# A nanobody against a peptidoglycan binding domain-containing protein

The binder covers a mostly helical surface of the target, a peptidoglycan binding domain-containing protein from Alphaproteobacteria. Aromatic and aliphatic side chains lie there among polar and charged ones, with short loop segments alongside the helices. All structures and effects on binding described here come from computation, and none has been measured.

Target sequence: MQVNAGGNAIKILQRLMQNFGQNLTVDGALGPKTCKIAHELWAQAPDHTVDAYGIARRNYYYQLADRRATSRKYARRRDGGKGGWIRRAEEFISPRFQLTDMEHQQRTASWA

Starting nanobody sequence: EVQLVESGGGLVQAGGSLRLSCVASGILSYDGYPAWYRQPPGNERDWVATIFVGLTFVADSVKGRFTVSRDNAKNTLYLQMNSLEPEDTATYYCWDDFGKIWGQGTLVTVSS

Computed backbone of the complex, before any changes:
């Protein structure tokens, strides 16, 4: 059974917007402010917005595993390689923005 | 390990311009949202601008005056500051969201 990234694609989008300094609540609801910012991102660069969202989804999985040691096995395999959460998230990220094995190893180096 | 070095700060008269640089010595962008923050004397750090995957956002207080940009070949983040005002006086910091690392800061003083 696959666990979604917090079960709500809208919350991932809202967290991305917070990383762009926007003052909004991460509540999973498509309110007027969320819609306005989404339109601004899309109007600026649609292809970049798709990649930005995909990377935000991947980062959410890493951050979840940072907080929950029992979830780390879904983000990092026993051999240190990318876990299923990361591989599935990267299916929707342009290859040039996907992590290399070294980058992944560095990202997870602090996990015991 | 990422290290961040800011430069370009100084004393400037109101209405003047400065360009800040932040040079990173490591992998800056693979799951981070590089950004500029500033800390006015005696105050908290405030978000200024973020650039990610070609998308940019700047704080409302500096919109139209500040522009964030990035040179991936030089692994450098820039902040172009125009029409500077005394309230822009602050120490400006580069931030790497991945490593949770601040640069040392560069002081900008805007005199009237």
């Amino acid at each position: 059974m696959q666990v979604n990234a917090g079960g709500n694609a809208i919350k991932i989008l809202q967290r991305l917007m917070q990383n762009f300094g926007q003052n909004l609540t991460v509540d999973g609801a498509l309110g007027p402010k969320t819609c306005k910012i989404a339109h601004e991102l899309w109007a600026q660069a649609p292809d970049h917005t798709v990649d930005a969202y995909g990377i935000a989804r991947r980062n959410y999985y890493y951050q979840l595993a940072d907080r929950r040691a029992t979830s780390r096995k879904y983000a990092r395999r026993r051999d240190g390689g990318k876990g299923g959460w990361i591989r599935r998230a990267e299916e929707f990220i342009s290859p040039r923005f996907q992590l290399t094995d070294m980058e992944h190893q560095q990202r997870t180096a602090s996990w015991a | 390990e990422v290290q961040l070095v800011e430069s370009g700060g100084g004393l400037v008269q109101a209405g003047g311009s400065l360009r800040l640089s932040c040079v990173a010595s490591g992998i800056l962008s693979y799951d981070g949202y590089p950004a500029w923050y500033r800390q006015p004397p005696g105050n908290e750090r405030d978000w200024v601008a973020t650039i990610f995957v070609g998308l940019t956002f700047v704080a409302d207080s500096v919109k139209g005056r500040f522009t964030v940009s990035r040179d991936n070949a030089k692994n450098t983040l820039y902040l172009q500051m125009n029409s500077l005002e005394p309230e822009d006086t602050a120490t400006y910091y580069c931030w790497d969201d991945f490593g949770k690392i601040w640069g040392q800061g560069t002081l900008v003083t805007v005199s009237s």

Residues are numbered sequentially along each chain, not by an antibody scheme. Each variant is made from, and compared with, the best design so far, called the working design. All substitutions are in the binder.

## CDR1 and CDR2 around the target's Asn19 and Phe20

The first variant combines Tyr33 to Ser in CDR1 with Leu55 to Thr in CDR2 and is predicted to bind worse. In the starting design, Tyr33 rests against the target's Leu16 and Asn19, while Leu55 lies among the target's Phe20, Leu41, Gln44, His48 and Thr49. Both replacements are smaller and more polar, which probably costs nonpolar contact. The variant has no reliable modelled pose, so its contacts are unknown.

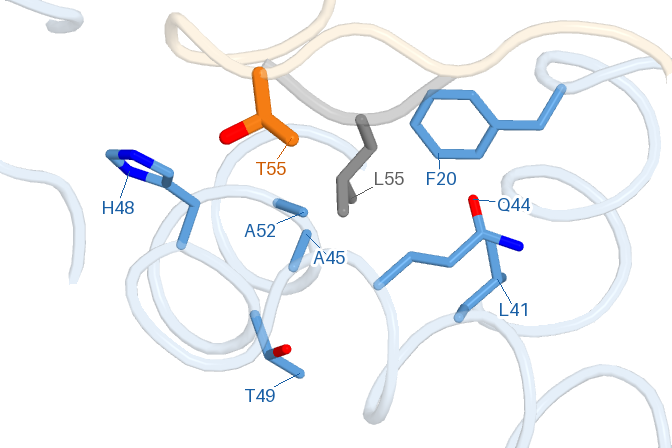
Leu55 to Thr near the target's Phe20, Leu41 and His48, with the old side chain gray, the new one orange and target residues blue. Dashes in these pictures mark polar contacts in a single prediction; a bond that most other predictions lack is treated as absent in the text.

Tyr33 to Arg with Phe52 to Leu also gives a predicted loss. The binder's Phe52, in CDR2, originally packs against the target's Phe20, Ala52 and Ile55. Removing both aromatic rings and bringing a charge near the target's Leu16 may suit this surface poorly, although the variant cannot be placed with confidence.

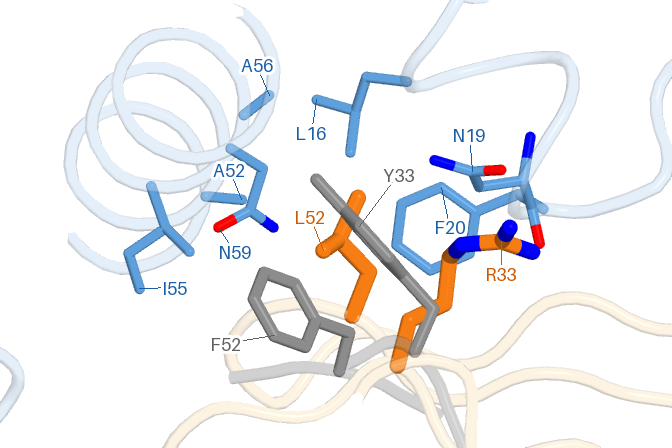
Tyr33 to Arg and Phe52 to Leu, laid onto the earlier design's pose, with the target's Leu16, Asn19, Phe20 and Ile55.

Thr50 to Ile, alone in CDR2, is predicted to destabilize the complex. The threonine hydrogen-bonds to the backbone of the target's Asn19 and touches its Phe20. Isoleucine lacks the hydroxyl and is bulkier, so it may crowd that backbone, but the pose is too uncertain to tell.

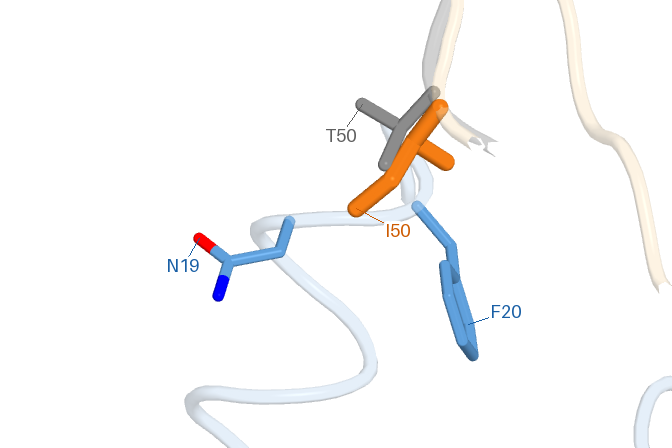
Thr50 to Ile beside the target's Asn19 and Phe20.

A variant carrying Asp31 to Gly, Tyr33 to Arg, Phe52 to Tyr and Leu55 to Ile is predicted to bind worse. Asp31, in CDR1, starts with a salt bridge to the target's Arg107 and a backbone hydrogen bond to its Asn59. Glycine cannot form the salt bridge, and the other substitutions alter packing residues. With no dependable pose, the loss cannot be assigned to any one of them.

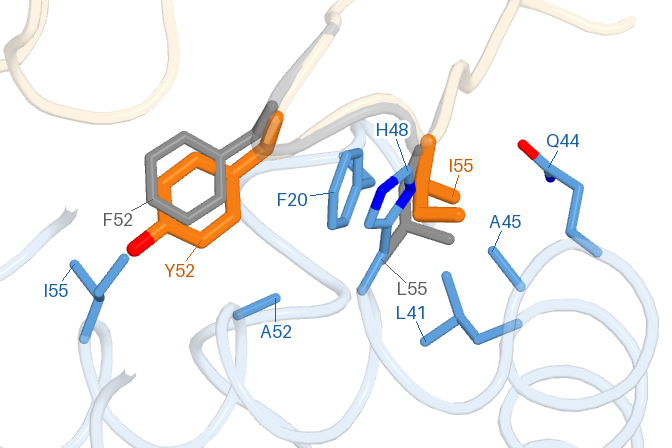
Leu55 to Ile and Phe52 to Tyr, laid onto the earlier design's pose, near the target's Phe20, Leu41, His48 and Ile55.

Pairing Tyr33 to Lys with Leu55 to Ile brings a predicted loss, again with an unresolved pose. Lysine puts a flexible, charged chain where a ring met the target's Leu16. Isoleucine remains hydrophobic but branches closer to the backbone and may fit differently by the target's Leu41.

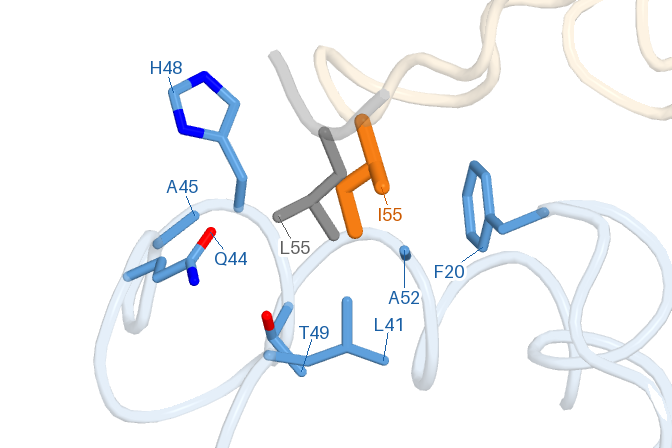
Leu55 to Ile among the target's Phe20, Leu41, Gln44 and His48.

Tyr33 to Asn by itself is predicted to destabilize the complex. No trustworthy pose emerges, but this variant isolates position 33. It suggests that a short amide cannot replace the ring's packing against the target's Leu16 and Asn19.

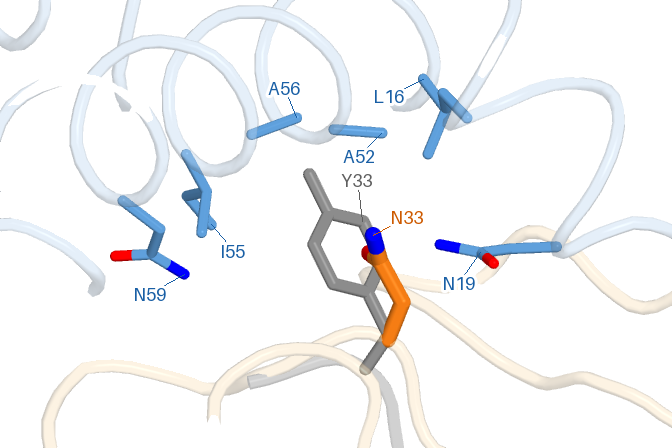
Tyr33 to Asn near the target's Leu16, Asn19 and Ile55.

With Phe52 to Trp, the nanobody is predicted to bind worse. Tryptophan is still aromatic, but it may be too large for the space by the target's Phe20, Ala52 and Ile55. The uncertain pose leaves that explanation tentative.

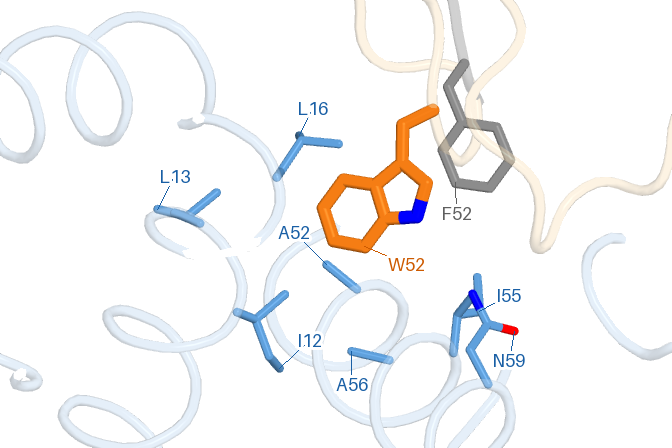
Phe52 to Trp with the target's Leu16, Ala52, Ile55 and Ala56.

Val53 to Leu, in CDR2, produces a predicted loss. The valine contacts the target's His48 and Phe97, and its backbone hydrogen-bonds to that histidine. A longer side chain could disturb this arrangement, though the model offers no firm placement.

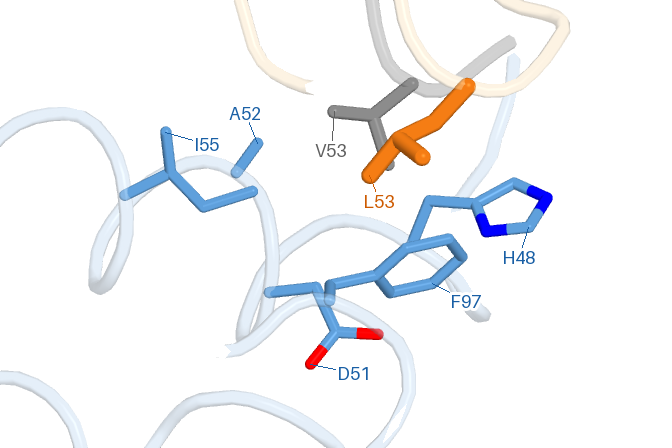
Val53 to Leu near the target's His48 and Phe97.

Tyr33 to Val together with Leu55 to Asn is predicted to destabilize the complex. Valine has less reach toward the target's Leu16, and asparagine brings a polar group toward its Phe20 and Leu41. Either could matter, and the pose is again unreliable. The starting sequence remains the working design.

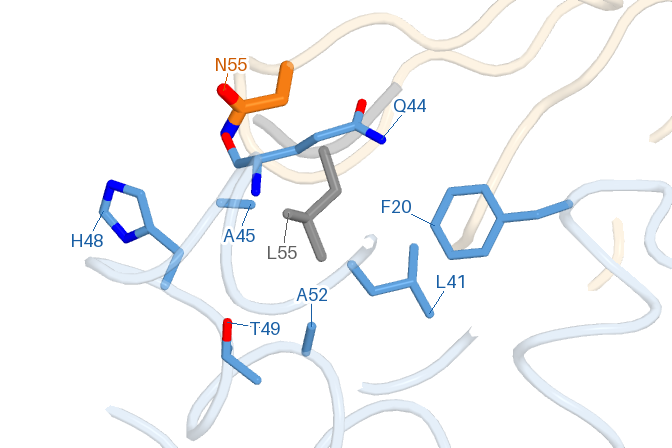
Leu55 to Asn among the target's Phe20, Leu41, Gln44 and His48.

## CDR1 and the target's surface from Asn59 to Arg107

Gly32 to Ser, in CDR1, yields a predicted gain and is carried forward. The glycine only grazes the target's Asn59, and the serine makes no consistent contact, so direct contacts do not explain the result. Elsewhere, the binder's Tyr30 gains a hydrogen bond to the backbone of the target's Arg96, and the binder's Phe57 meets the target's Glu40. The backbone bond from the binder's Asp31 to the target's Asn59 disappears. Serine is less flexible than glycine and may act by changing the loop's shape.

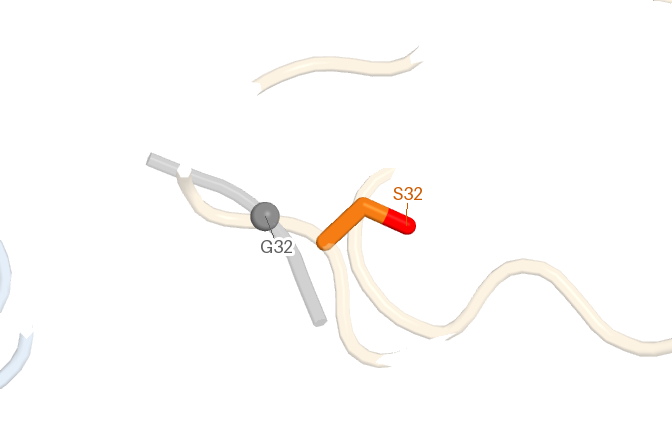
Gly32 to Ser, with no target residue close enough to be drawn.

Asp31 to Arg, combined with Gly99 to Tyr in CDR3, is predicted to stabilize the complex, and both enter the working design. Asp31 by this stage pairs with the target's Arg58 and touches its Asn59. Arginine instead forms a salt bridge with the target's Glu103, lies along its Phe97 and Leu99, and hydrogen-bonds to the backbone of its Gln98. The arginine's own backbone bonds to the target's Arg58. The binder's Tyr99 packs against the target's Arg107, where glycine made no lasting contact.

The pose also shifts. The binder's Ile27 reaches the target's Glu103, and Tyr33 meets the target's Ala52 and Ile55. In CDR2, Val53 loses its backbone bond to the target's His48, and Leu55 leaves the target's Phe20 and Leu41. The predicted gain belongs to the pair of substitutions and this rearrangement together.

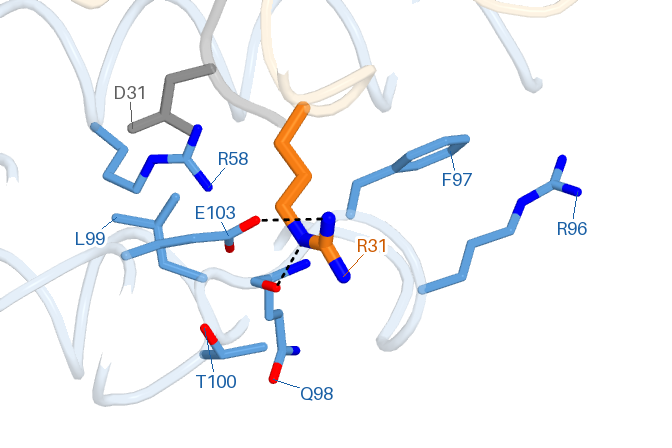
Asp31 to Arg, with the old binder laid onto the new pose, near the target's Arg58, Phe97, Gln98, Leu99 and Glu103.

A variant with Ser29 to Glu, Ser32 to Ala and Leu55 to Pro is predicted to bind worse. Ser29, in CDR1, has no regular partner, whereas glutamate places a negative charge near the target's Glu103. Position 32 only brushes the target with either residue. Proline keeps the leucine's contact with the target's His48 but loses its Ala45, and the binder's Phe57 parts from the target's Leu41. Charge repulsion and reduced packing are both plausible causes.

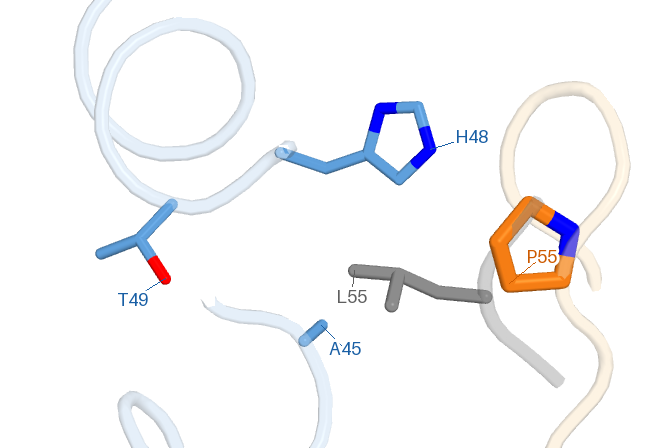
Leu55 to Pro beside the target's Ala45, His48 and Thr49.

## CDR3 and neighbouring CDR2 contacts

Leu55 to Phe, with Asp97 to Ser, Phe98 to Leu and Lys100 to Asn in CDR3, gives a predicted gain, and all four are kept. The clearest change is at binder position 97. Aspartate hydrogen-bonds to the target's Asn19, whereas serine bonds to its Asn59 and, through the backbone, to both Asn59 and Gln63. The target's Asn19 now engages the binder's Tyr37 and Trp95.

The other new residues keep their predecessors' partners. Phe55 touches the target's Ala45 and His48, and Asn100 the target's Gln63. Leu98 packs against the target's Asn59, Tyr62, Leu99 and Arg107, with a backbone bond to that arginine. The binder's Tyr33 and Phe57 lose the target's Ala52 and Leu41, respectively. The reorganized hydrogen bonds may explain the result, but no substitution is tested alone.

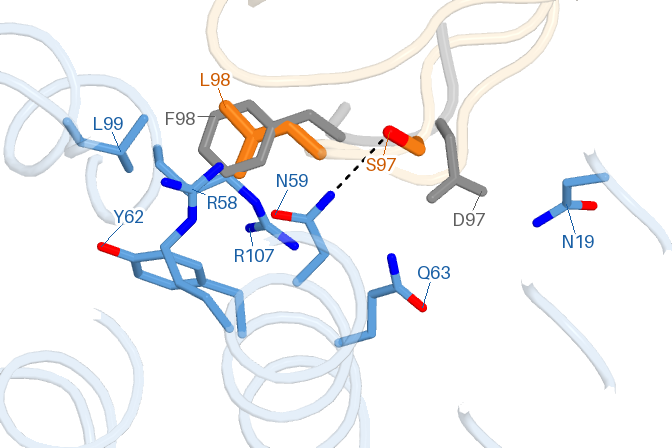
Phe98 to Leu and Asp97 to Ser with the target's Asn19, Asn59, Tyr62, Gln63 and Arg107.

Leu98 to Phe with Tyr99 to Ser is predicted to destabilize the complex. Phenylalanine packs against the same residues as leucine but loses the backbone bond to the target's Arg107, and serine hardly reaches the arginine that tyrosine lay against. The binder's Ser97 also loses a hydrogen bond to the target's Asn59. CDR3 appears less well seated, possibly because the tyrosine ring is gone.

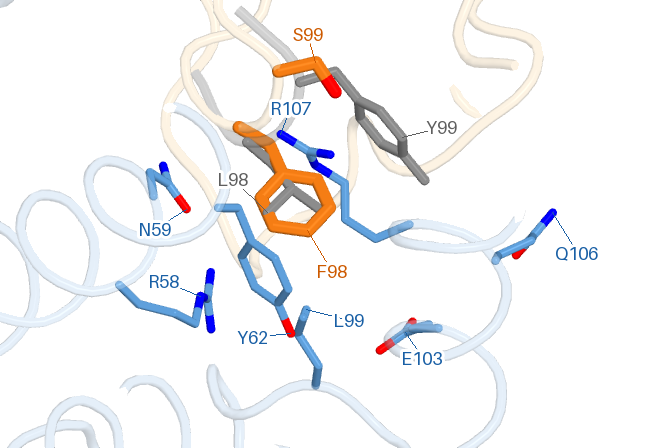
Leu98 to Phe and Tyr99 to Ser near the target's Asn59, Tyr62, Leu99 and Arg107.

Thr50 to Ala with Leu98 to Ser leaves predicted binding essentially unchanged, and neither is adopted. Alanine still touches the target's Phe20 but cannot bond to the backbone of its Asn19. Serine gives up the leucine's packing while keeping the backbone bond to the target's Arg107. The binder's Phe57 regains the target's Leu41, and its Tyr37 loses the bond to the target's Asn19. Unless opposing effects cancel, neither the threonine hydroxyl nor the leucine side chain is essential in this pose.

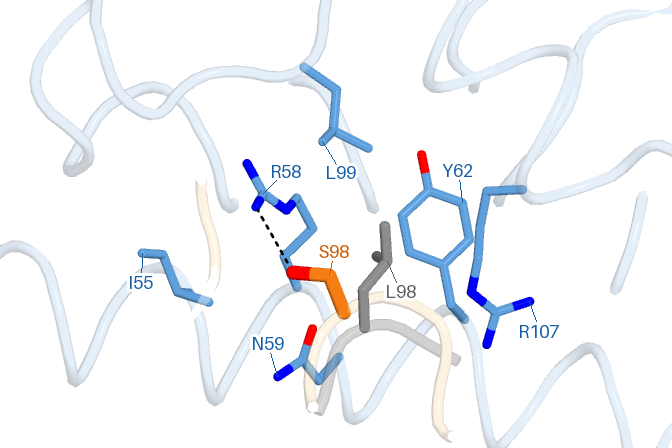
Leu98 to Ser near the target's Asn59, Tyr62, Leu99 and Arg107.

Combining Ile27 to Val, Phe52 to Tyr, Ser97 to Gln and Asn100 to Ser causes a large predicted loss. Ile27, in CDR1, packs against the target's Glu103 and Gln106 and makes a backbone bond to the latter, while valine holds no stable contact. Tyr52 gains hydrogen bonds to the backbone of the target's His48 and Ala52 but loses the target's Ile55. Gln97 still bonds to the target's Asn59, though no longer through its backbone, and Ser100 stays against the target's Gln63. The binder's Trp47 gains contact with the target's Asn19 as Tyr37 loses its bond there. The new hydrogen bonds apparently do not offset the losses, whose separate shares are unknown.

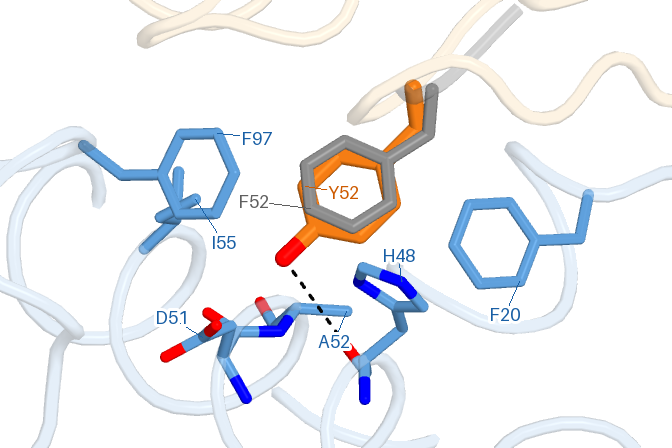
Phe52 to Tyr among the target's Phe20, His48, Asp51, Ala52 and Ile55.

## The sites around the target's His48 and Glu103

Val53 to Ser, Gly54 to Asp and Phe55 to Trp, all in CDR2, produce a large predicted gain and join the working design. Serine keeps the valine's contact with the target's Phe97 but leaves its His48. Aspartate hydrogen-bonds to that histidine from a position that had no steady partner. Where phenylalanine reached only the target's Ala45 and His48, tryptophan also covers its Phe20, Leu41 and Gln44 and hydrogen-bonds to the glutamine. The binder's Phe57 returns to the target's Leu41, and Leu98 gains a backbone bond to the target's Gln63. The broad indole ring seems well matched to this partly polar patch, although the three substitutions share the credit.

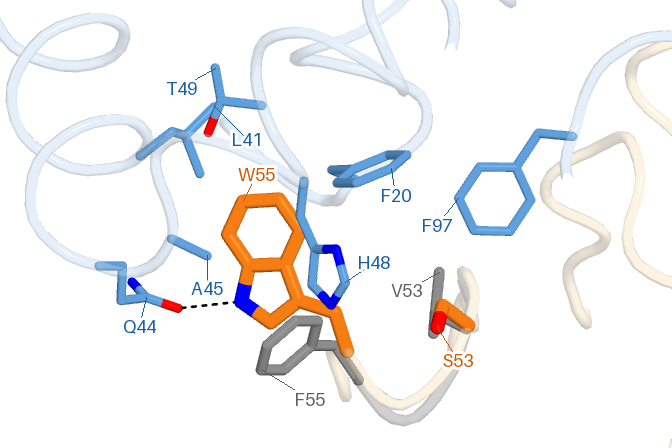
Phe55 to Trp and Val53 to Ser with the target's Phe20, Leu41, Gln44, His48 and Phe97.

Arg31 to Lys is predicted to bind about equally well, and the arginine stays. Lysine preserves the salt bridge to the target's Glu103, the packing against its Phe97 and Leu99, and the bonds to its Arg58 and Gln98. The bond to the backbone of the target's Arg96 is lost, as is the packing of the binder's Ile27 on the target's Gln106. A long, positively charged side chain seems to be sufficient here.

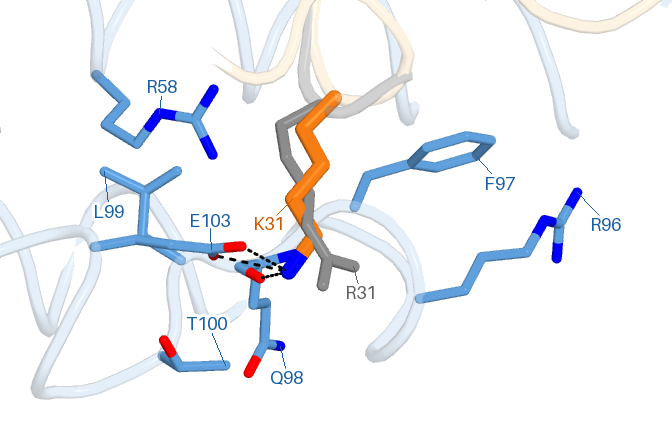
Arg31 to Lys near the target's Arg96, Phe97, Gln98, Leu99 and Glu103.

## The interface as a whole

The best design carries Arg31 and Ser32 in CDR1, Ser53, Asp54 and Trp55 in CDR2, and Ser97, Leu98, Tyr99 and Asn100 in CDR3. It is predicted to bind far better than the starting nanobody, and its interface is modelled with confidence.

Final nanobody sequence: EVQLVESGGGLVQAGGSLRLSCVASGILSYRSYPAWYRQPPGNERDWVATIFSDWTFVADSVKGRFTVSRDNAKNTLYLQMNSLEPEDTATYYCWDSLYNIWGQGTLVTVSS

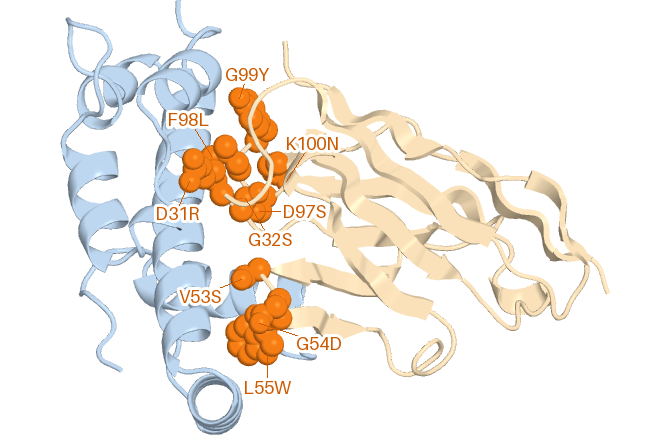
The final complex, with the target pale blue, the binder pale orange and the side chains that differ from the start as orange spheres.

The predictions favor aromatic cover around the target's Phe20. The binder's Tyr33 and Phe52 span the surface from the target's Leu16 to its Ile55, with binder residues Trp47 and Phe57 also touching the target's Phe20. Toward the target's Leu41, Gln44 and His48, the favored combination is tryptophan at binder position 55, a hydrogen-bonding aspartate at 54 and a small serine at 53.

Near the target's Glu103, the models favor arginine or lysine at binder position 31, supported by Ile27, with serine preferred to glycine at 32. In CDR3, they favor a small polar residue at 97 facing the target's Asn59 and Gln63, and a ring at 99 against the target's Arg107. The backbone bond at binder position 98 may matter more than its side chain.

The predictions argue against replacing the binder's Tyr33 or Phe52, and against adding bulk at positions 50 and 53, at least in the starting pose. Less certainly, because these substitutions occur only in combinations, they disfavor small or β-branched residues at 55, shortening Ile27, and placing a negative charge at 29 beside the target's Glu103.